# Antibody Fv variants against a carrier domain-containing protein

Target, a carrier domain-containing protein: MTNEEKIAILEEMLELENGTLSEATELLAIEEYDSMAKLSLIVTSDEEFGKKLSGEQIRTFKTVGDILSFWG

Starting Fv, numbered sequentially along each chain: VH: EVQLVQSGAEVKKPGESLKISCKGSGYSLTNYSIGWVRQMPGKGLEWMGIIDIDVSLKRYSPSFQGQVTISADKSITTAYLQWSSLKASDTAMYYCARDSEESHELGGYWGQGTLVTVSS VL: DIVMTQTPLSSPVTLGQPASISCRSSQSLTNRVGIRKLSWLQQRPGQPPRLLIYKASNRASGVPDRFSGSGAGTDFTLKISRVEAEDVGVYYCMQSSTILRTFGGGTKVEIK

Predicted starting complex, target first:
């Protein structure tokens, strides 16, 4: 899966329009990235990428690129 | 073998509180999701909400927001469903469900159900 | 939220004959990368639900090959090629396109 496709999954999850996010986008700058979004991220990581995302790992993410790297 | 074991049947009166449980066993992973499902007598299935066991992040379906509390205790791999004041309309079967490694979908594993009867 | 509509409500079937259950969603269940976020569950009388089909067409472990799922977008079908006595029960579709899952209303399969 390309980084463009991964970003599209993240944009869909956050209910953002295509092209809103980039790898460099800081998560703190995304208003939609709240507690509900983190739950969605945990579920999406398992469902789409087969990766169990822990609370410890979520706390380390600073940018969209960090999420994409976790998804690999 | 993955199992979800729910607490036993309950007979309650309106206004009473109740906390029922769903305990997982047979797996080493602690970062999974539990969903709670209501089935009223003779009716279909309704999702009540979902919680991640590891971080206790949760979301309620709109009709259940403010009506119940979903919580978890990671140390004993247990999720809870709780009412502060039961109503007769809460009479139902309550199921917990977990995601599976095969499907990655909630509903891969199910508890046996907890029957809650609320009557005067 | 996504509304799921199942038809028929009841499907009486002669043993050995096929059954077909329809599920329609209010929004597409196909995500951007083509995964169809639709599951089918079986609930036999007096039992908890059981996962039959996930991602529209994948049979869960232990599910006989007489069960098949198909569809895309907003229209999905569960087929039982030859109904057996053990297939009696209520079948539900479930969408997982959103974190707030929703079920269809259920279809009762019974032997006539």

All structures and effects on binding are computed predictions, and none has been tested experimentally.

## VH D99G + VH H104G

The binder is altered by VH D99G + VH H104G, and its predicted grip on the target stays about the same. VH D99 gives up a salt bridge with target K52, but also its closeness to the like charge of target D46. VH H104 loses a hydrogen bond to target D46 and most of its packing. Reduced repulsion and a new salt bridge between VL K55 and target E48 may offset these losses. The starting design remains the running best.

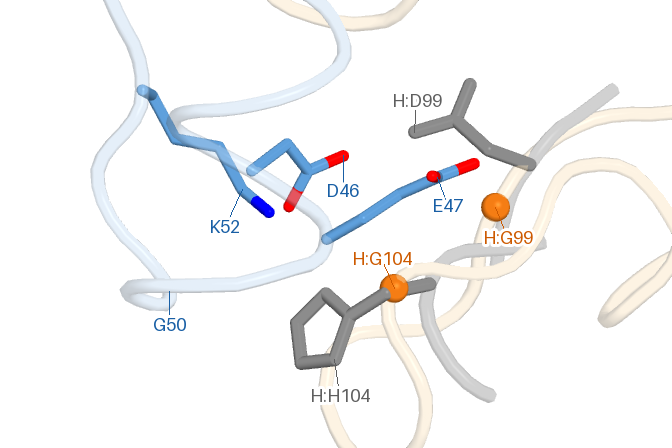
VH D99G + VH H104G beside target D46, E47, G50 and K52, with old side chains gray, new ones orange and target residues blue. Only one of the repeated predictions is pictured each time, with dashes for its possible hydrogen bonds; the description keeps to bonds found in a majority of the models.

## VH N31K + VL K37R

With VH N31K + VL K37R in place, the Fv is predicted to bind far more loosely. In the running best, VH N31 lies against target K52 and hydrogen-bonds to its backbone, while VL K37 forms salt bridges with target E47 and E48. The variant cannot be placed reliably, so repulsion between the new lysine and target K52 is only an inference.

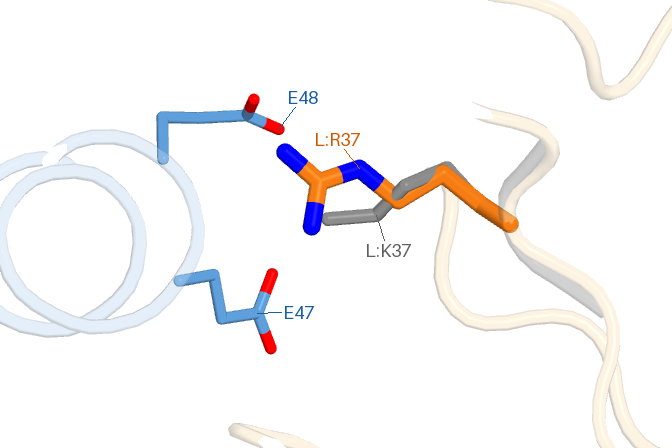
VL K37R, overlaid on the earlier design's pose, near target E47 and E48.

## VH D99E + VL K55D

For VH D99E + VL K55D, the model expects binding to fall. VH D99 pairs with target K52 close to target D46, and VL K55 grazes target E47. The new contacts are uncertain, but lengthening one acid and adding another plausibly increases repulsion from this acidic stretch.

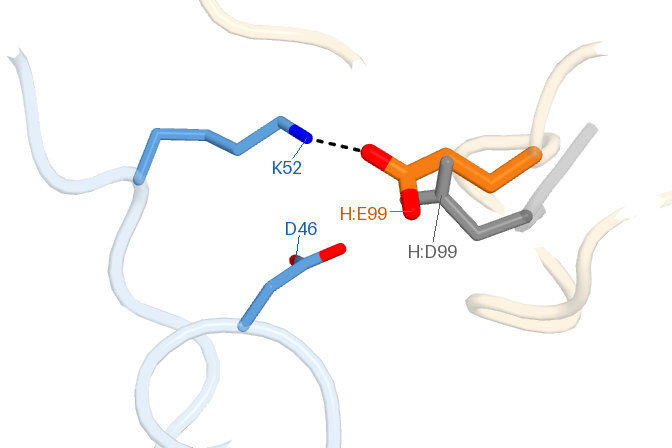
VH D99E with target D46 and K52.

## VH L29D + VH I50Y

The prediction for VH L29D + VH I50Y is a setback. VH L29 has no stable target contact, and VH I50 only brushes target L39 and V43. No dependable binding mode emerges. Aspartate may unsettle CDR-H1, or tyrosine may crowd the hydrophobic face of the target helix.

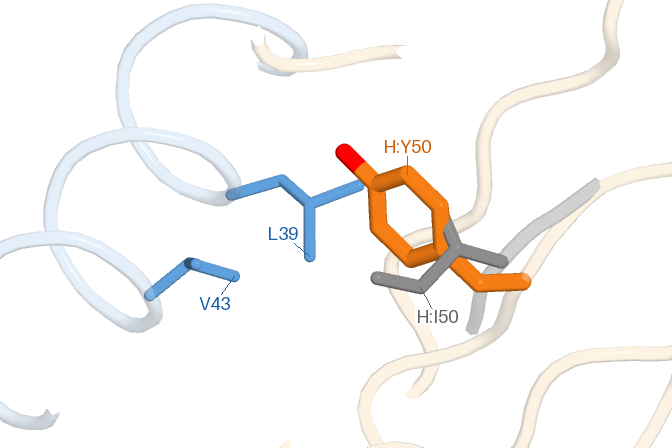
VH I50Y, overlaid on the earlier design's pose, near target L39 and V43.

## VH R59I + VL R32Q

VH R59I + VL R32Q gives a worse predicted binder. VH R59 rests on target M36, while VL R32 packs against target A8 and hydrogen-bonds to target N18 and, through its own backbone, to target E12. Shorter, uncharged side chains may serve these sites less well, although the variant's placement is too uncertain to tell.

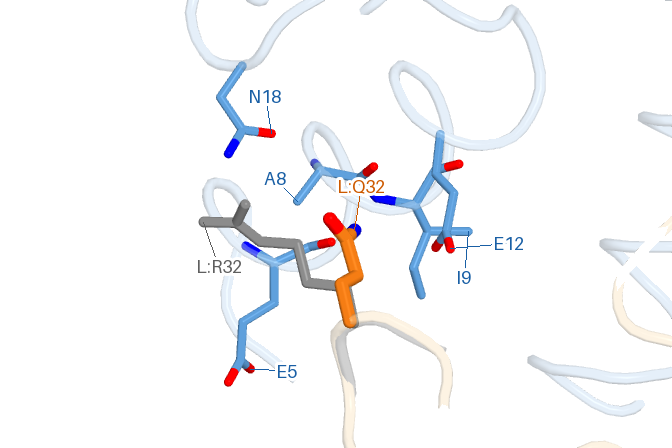
VL R32Q, overlaid on the earlier design's pose, near target E5, A8, I9, E12 and N18.

## VH D99H + VL V33I

The binder is altered by VH D99H + VL V33I, which loosens its modeled grip. Histidine cannot reproduce the salt bridge from VH D99 to target K52, and isoleucine adds bulk where VL V33 already meets target E5 and I9. Either could contribute, but the model settles on no clear arrangement.

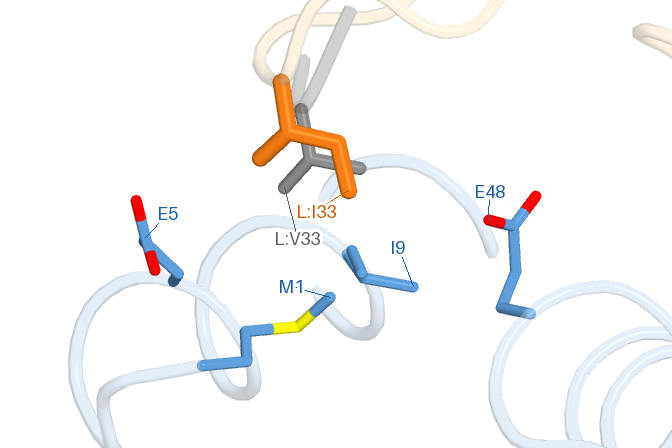
VL V33I, overlaid on the earlier design's pose, near target M1, E5, I9 and E48.

## VH Y32N + VH K58A

Once VH Y32N + VH K58A is introduced, the Fv is expected to bind more loosely. VH Y32 lightly touches target K52, and VH K58 skims target M36 and L39. These marginal contacts do not explain the decline, and the variant has no reliable pose.

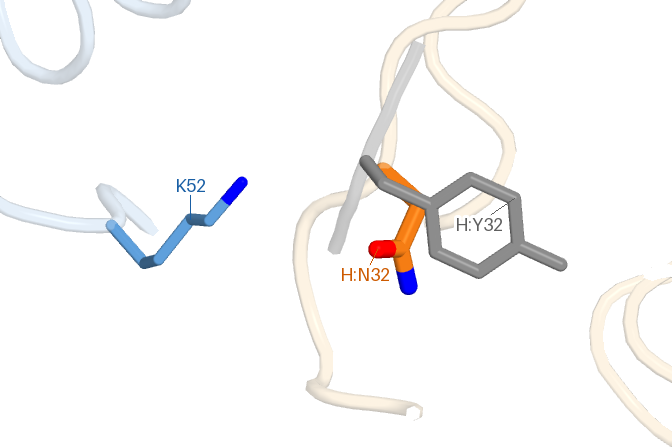
VH Y32N with target K52.

## VH K58T + VH H104G

For VH K58T + VH H104G, computed binding falls. The new geometry is unresolved, but glycine removes the VH H104 side chain that engages target D46 and E47. The same removal is tolerated alongside VH D99G, so the cost may come from VH K58T, or from losing the histidine while VH D99 remains.

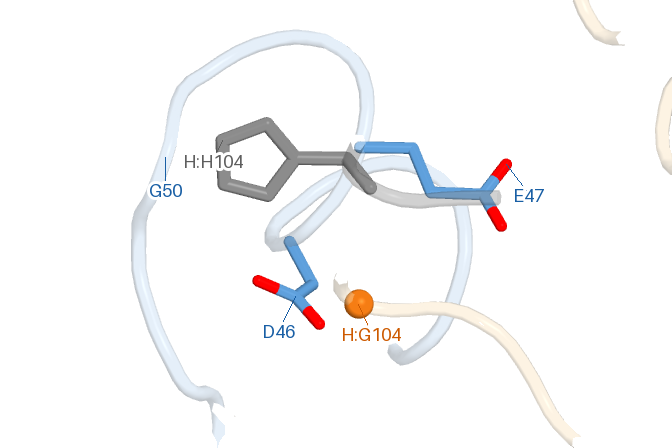
VH H104G with target D46, E47 and G50.

## VH N31K + VH K58I

In summary, VH N31K + VH K58I is a large predicted setback. Lysine again replaces the asparagine that contacts target K52, and again the complex cannot be modeled with confidence. Two large declines sharing VH N31K suggest that positive charge is unwelcome here, though neither isolates it.

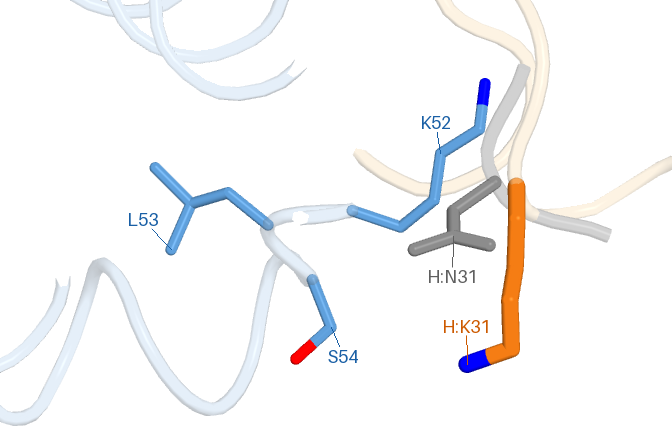
VH N31K, overlaid on the earlier design's pose, near target K52, L53 and S54.

## VH D54G + VL R101K

VH D54G + VL R101K brings essentially no change in predicted binding. Lysine at VL 101 preserves the salt bridge with target E47, suggesting that either cation serves. VH G54 loses the hydrogen bond to the target G55 backbone, while VH N31 trades packing against target K52 for a possibly compensating bond to the target L53 backbone. The starting design is still the running best.

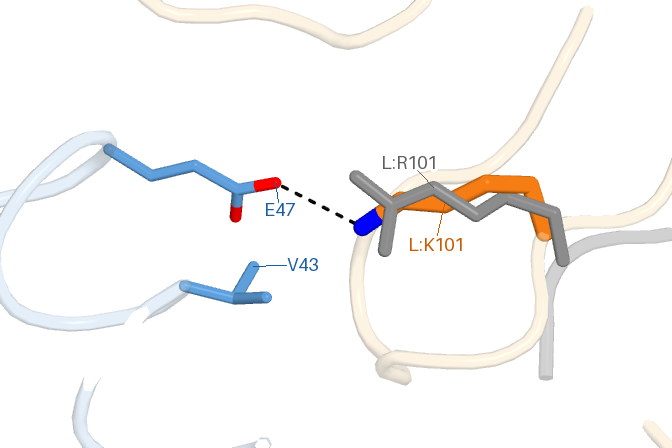
VL R101K with target V43 and E47.

## VH N31L + VH D52N

The binder is altered by VH N31L + VH D52N, and its predicted grip tightens greatly. VH L31 forgoes the hydrogen bond to the target K52 backbone and packs against both target K52 and S54. VH N52 lies on target I42, as the aspartate does. Broader nonpolar packing and removal of a charge beside a hydrophobic residue are both plausible causes. The pair is carried forward in the new running best.

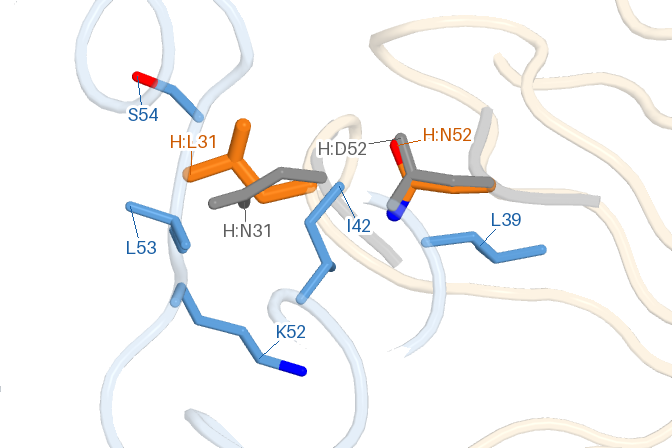
VH N31L + VH D52N with target L39, I42, K52, L53 and S54.

## VH L57M + VL R32N

With VH L57M + VL R32N added, the Fv is predicted to bind far more loosely than the running best. VH L57 spans target S35, K38 and L39, of which methionine retains only K38. VL N32 stays in contact with target E12 and engages target A8, but lacks the arginine's hydrogen bonds to target N18 and the target L16 backbone. Reduced helix coverage and lost reach into the loop may both matter.

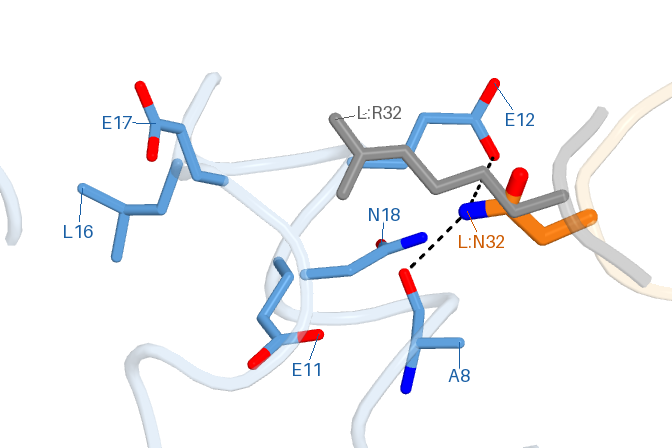
VL R32N with target A8, E11, E12, L16, E17 and N18.

## VH K58M + VH R98D

For VH K58M + VH R98D, the model expects binding to fall sharply. Neither position holds the target firmly before or after, yet VH L31 loses its packing against target K52 and S54. The effect is probably indirect, perhaps because charge reversal at the base of CDR-H3 disturbs neighboring CDR-H1.

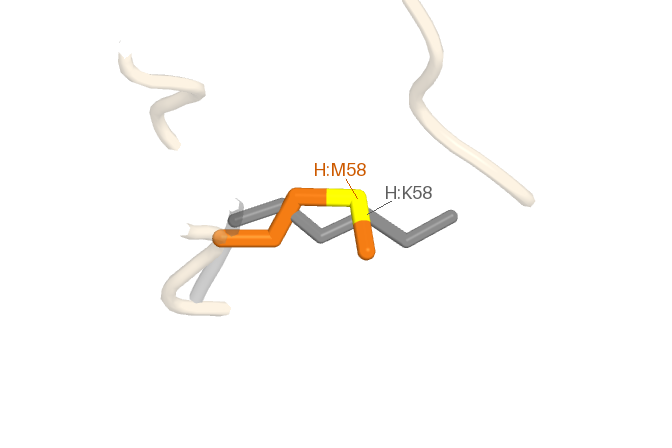
VH K58M, with the earlier binder overlaid on the new pose and no target residue close enough to draw.

## VH E105R + VL S97F

The prediction for VH E105R + VL S97F is an improvement. VH E105 sits near the like charge of target E47, whereas arginine forms a salt bridge with that residue, packs against it and hydrogen-bonds to its backbone. VL F97 reaches target E12, where serine makes no lasting contact.

Nearby, the VH L106 backbone gains a hydrogen bond to target E47, and VL R32 gains a salt bridge with target E12. VL K37 and VL K55 lose their bonds to target E47, but the gains appear to outweigh this. Both changes enter the running best.

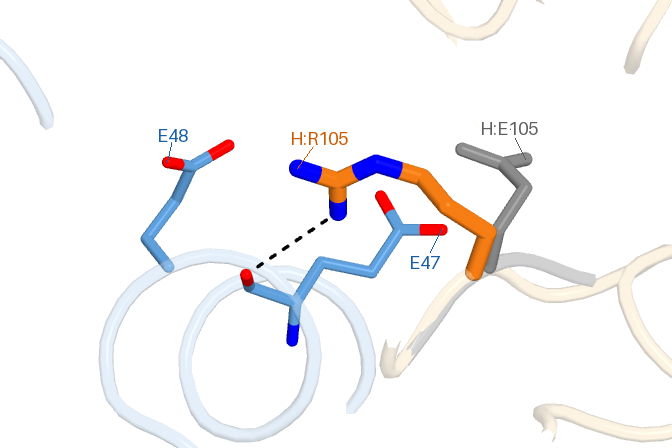
VH E105R with target E47 and E48.

## VH L31K + VL F97L

VH L31K + VL F97L yields a worse binder in the model. VH K31 still touches target K52 but loses target S54. VL L97 scarcely reaches target E12, and the salt bridge from VL R32 to that glutamate disappears. Thinner packing at both sites, together with like charge beside target K52, could account for the decline.

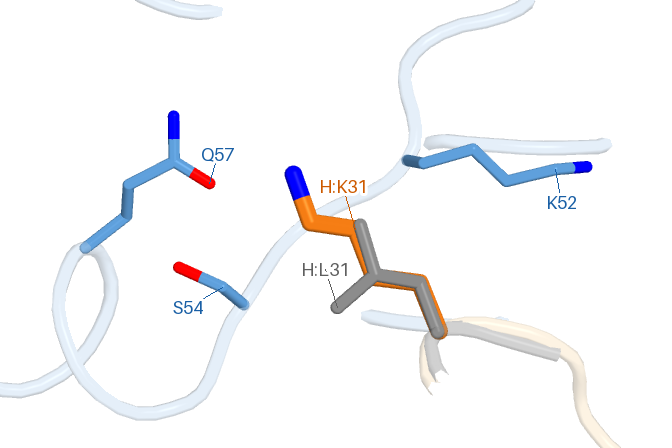
VH L31K with target K52, S54 and Q57.

## VH S33T + VH R105I

The binder is altered by VH S33T + VH R105I, which tightens its computed grip. With an extra methyl group, VH T33 packs against target V43, which serine only grazes, and VH I50 now meets target L39. VH I105 keeps the packing against target E47 without the arginine's polar bonds, while VL K37 recovers its salt bridge to that residue. A positive charge at VH 105 therefore seems dispensable. This design becomes the running best.

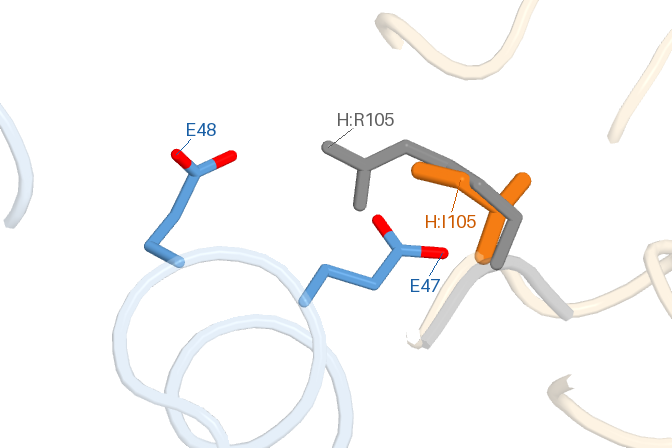
VH R105I with target E47 and E48.

## VH L31F + VH R59K

Once VH L31F + VH R59K is introduced, the Fv is expected to bind much as before. VH F31 covers target K52 and S54 as leucine does, and VH K59 keeps the arginine's contact with target M36. The conserved chemistry probably explains the result. Neither change is carried forward.

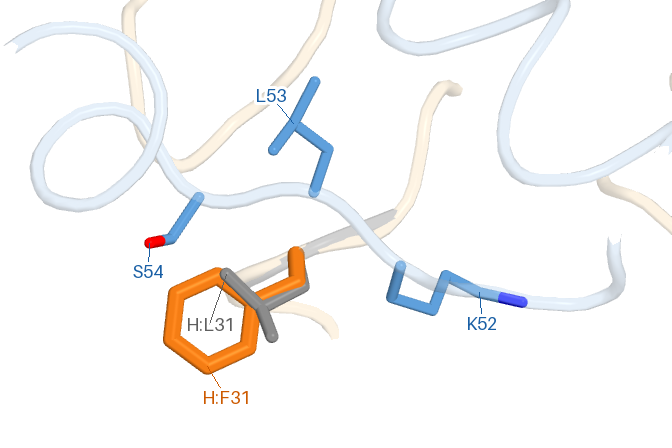
VH L31F with target K52, L53 and S54.

## VH D54V + VH L57N

For VH D54V + VH L57N, predicted binding falls steeply. VH V54 loses the hydrogen bond to the target G55 backbone. VH N57 gains one to the target S35 backbone, but its packing shrinks to target L39. Because the G55 bond is also lost in the neutral design containing VH D54G, the missing leucine is a likelier cause, although valine may carry its own cost.

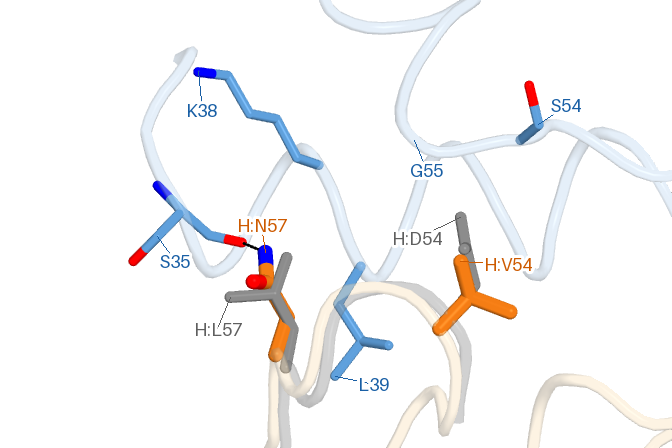
VH D54V + VH L57N with target S35, K38, L39, S54 and G55.

## VH N31L + VH S33T + VH D52N + VH E105I + VL S97F

The best design overall combines these five changes and is predicted to bind far better than the start.

Its sequence: VH: EVQLVQSGAEVKKPGESLKISCKGSGYSLTLYTIGWVRQMPGKGLEWMGIINIDVSLKRYSPSFQGQVTISADKSITTAYLQWSSLKASDTAMYYCARDSEESHILGGYWGQGTLVTVSS VL: DIVMTQTPLSSPVTLGQPASISCRSSQSLTNRVGIRKLSWLQQRPGQPPRLLIYKASNRASGVPDRFSGSGAGTDFTLKISRVEAEDVGVYYCMQSFTILRTFGGGTKVEIK

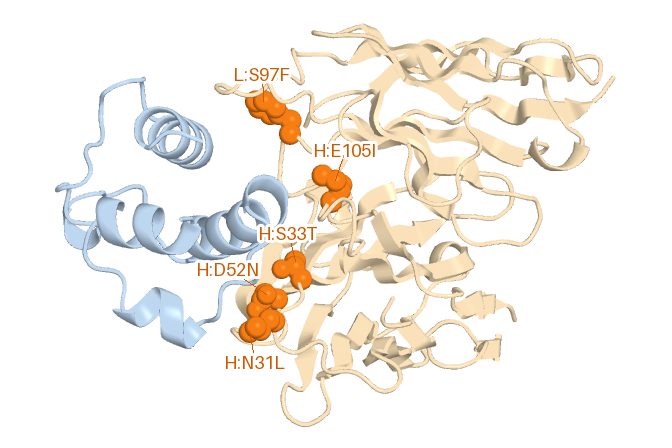
The whole final complex, with the target pale blue, the binder pale orange and side chains that differ from the start as orange spheres.

## What this target wants from a binder

Because the changes come in pairs, preferences at single positions are inferences. The predictions favor uncharged packing along the target helix bearing L39, I42 and V43, supplied by VH T33, VH I50, VH N52, VH L57 and VL I99. Beside target K52 and S54, they favor leucine or phenylalanine at VH 31.

Target E47 and E48 are best matched by lysine at VL 37, arginine or lysine at VL 101, and isoleucine or arginine in place of an acid at VH 105. Around target E12, the preferred partners are a long arginine at VL 32 and an aromatic ring at VL 97.

The predictions argue against lysine at VH 31, methionine or asparagine at VH 57, shorter amides at VL 32 and added negative charge near target D46 to E48. VH K58 and VH R98 also merit caution: they make little or no contact with the target, yet every design that replaces either is predicted to bind less well.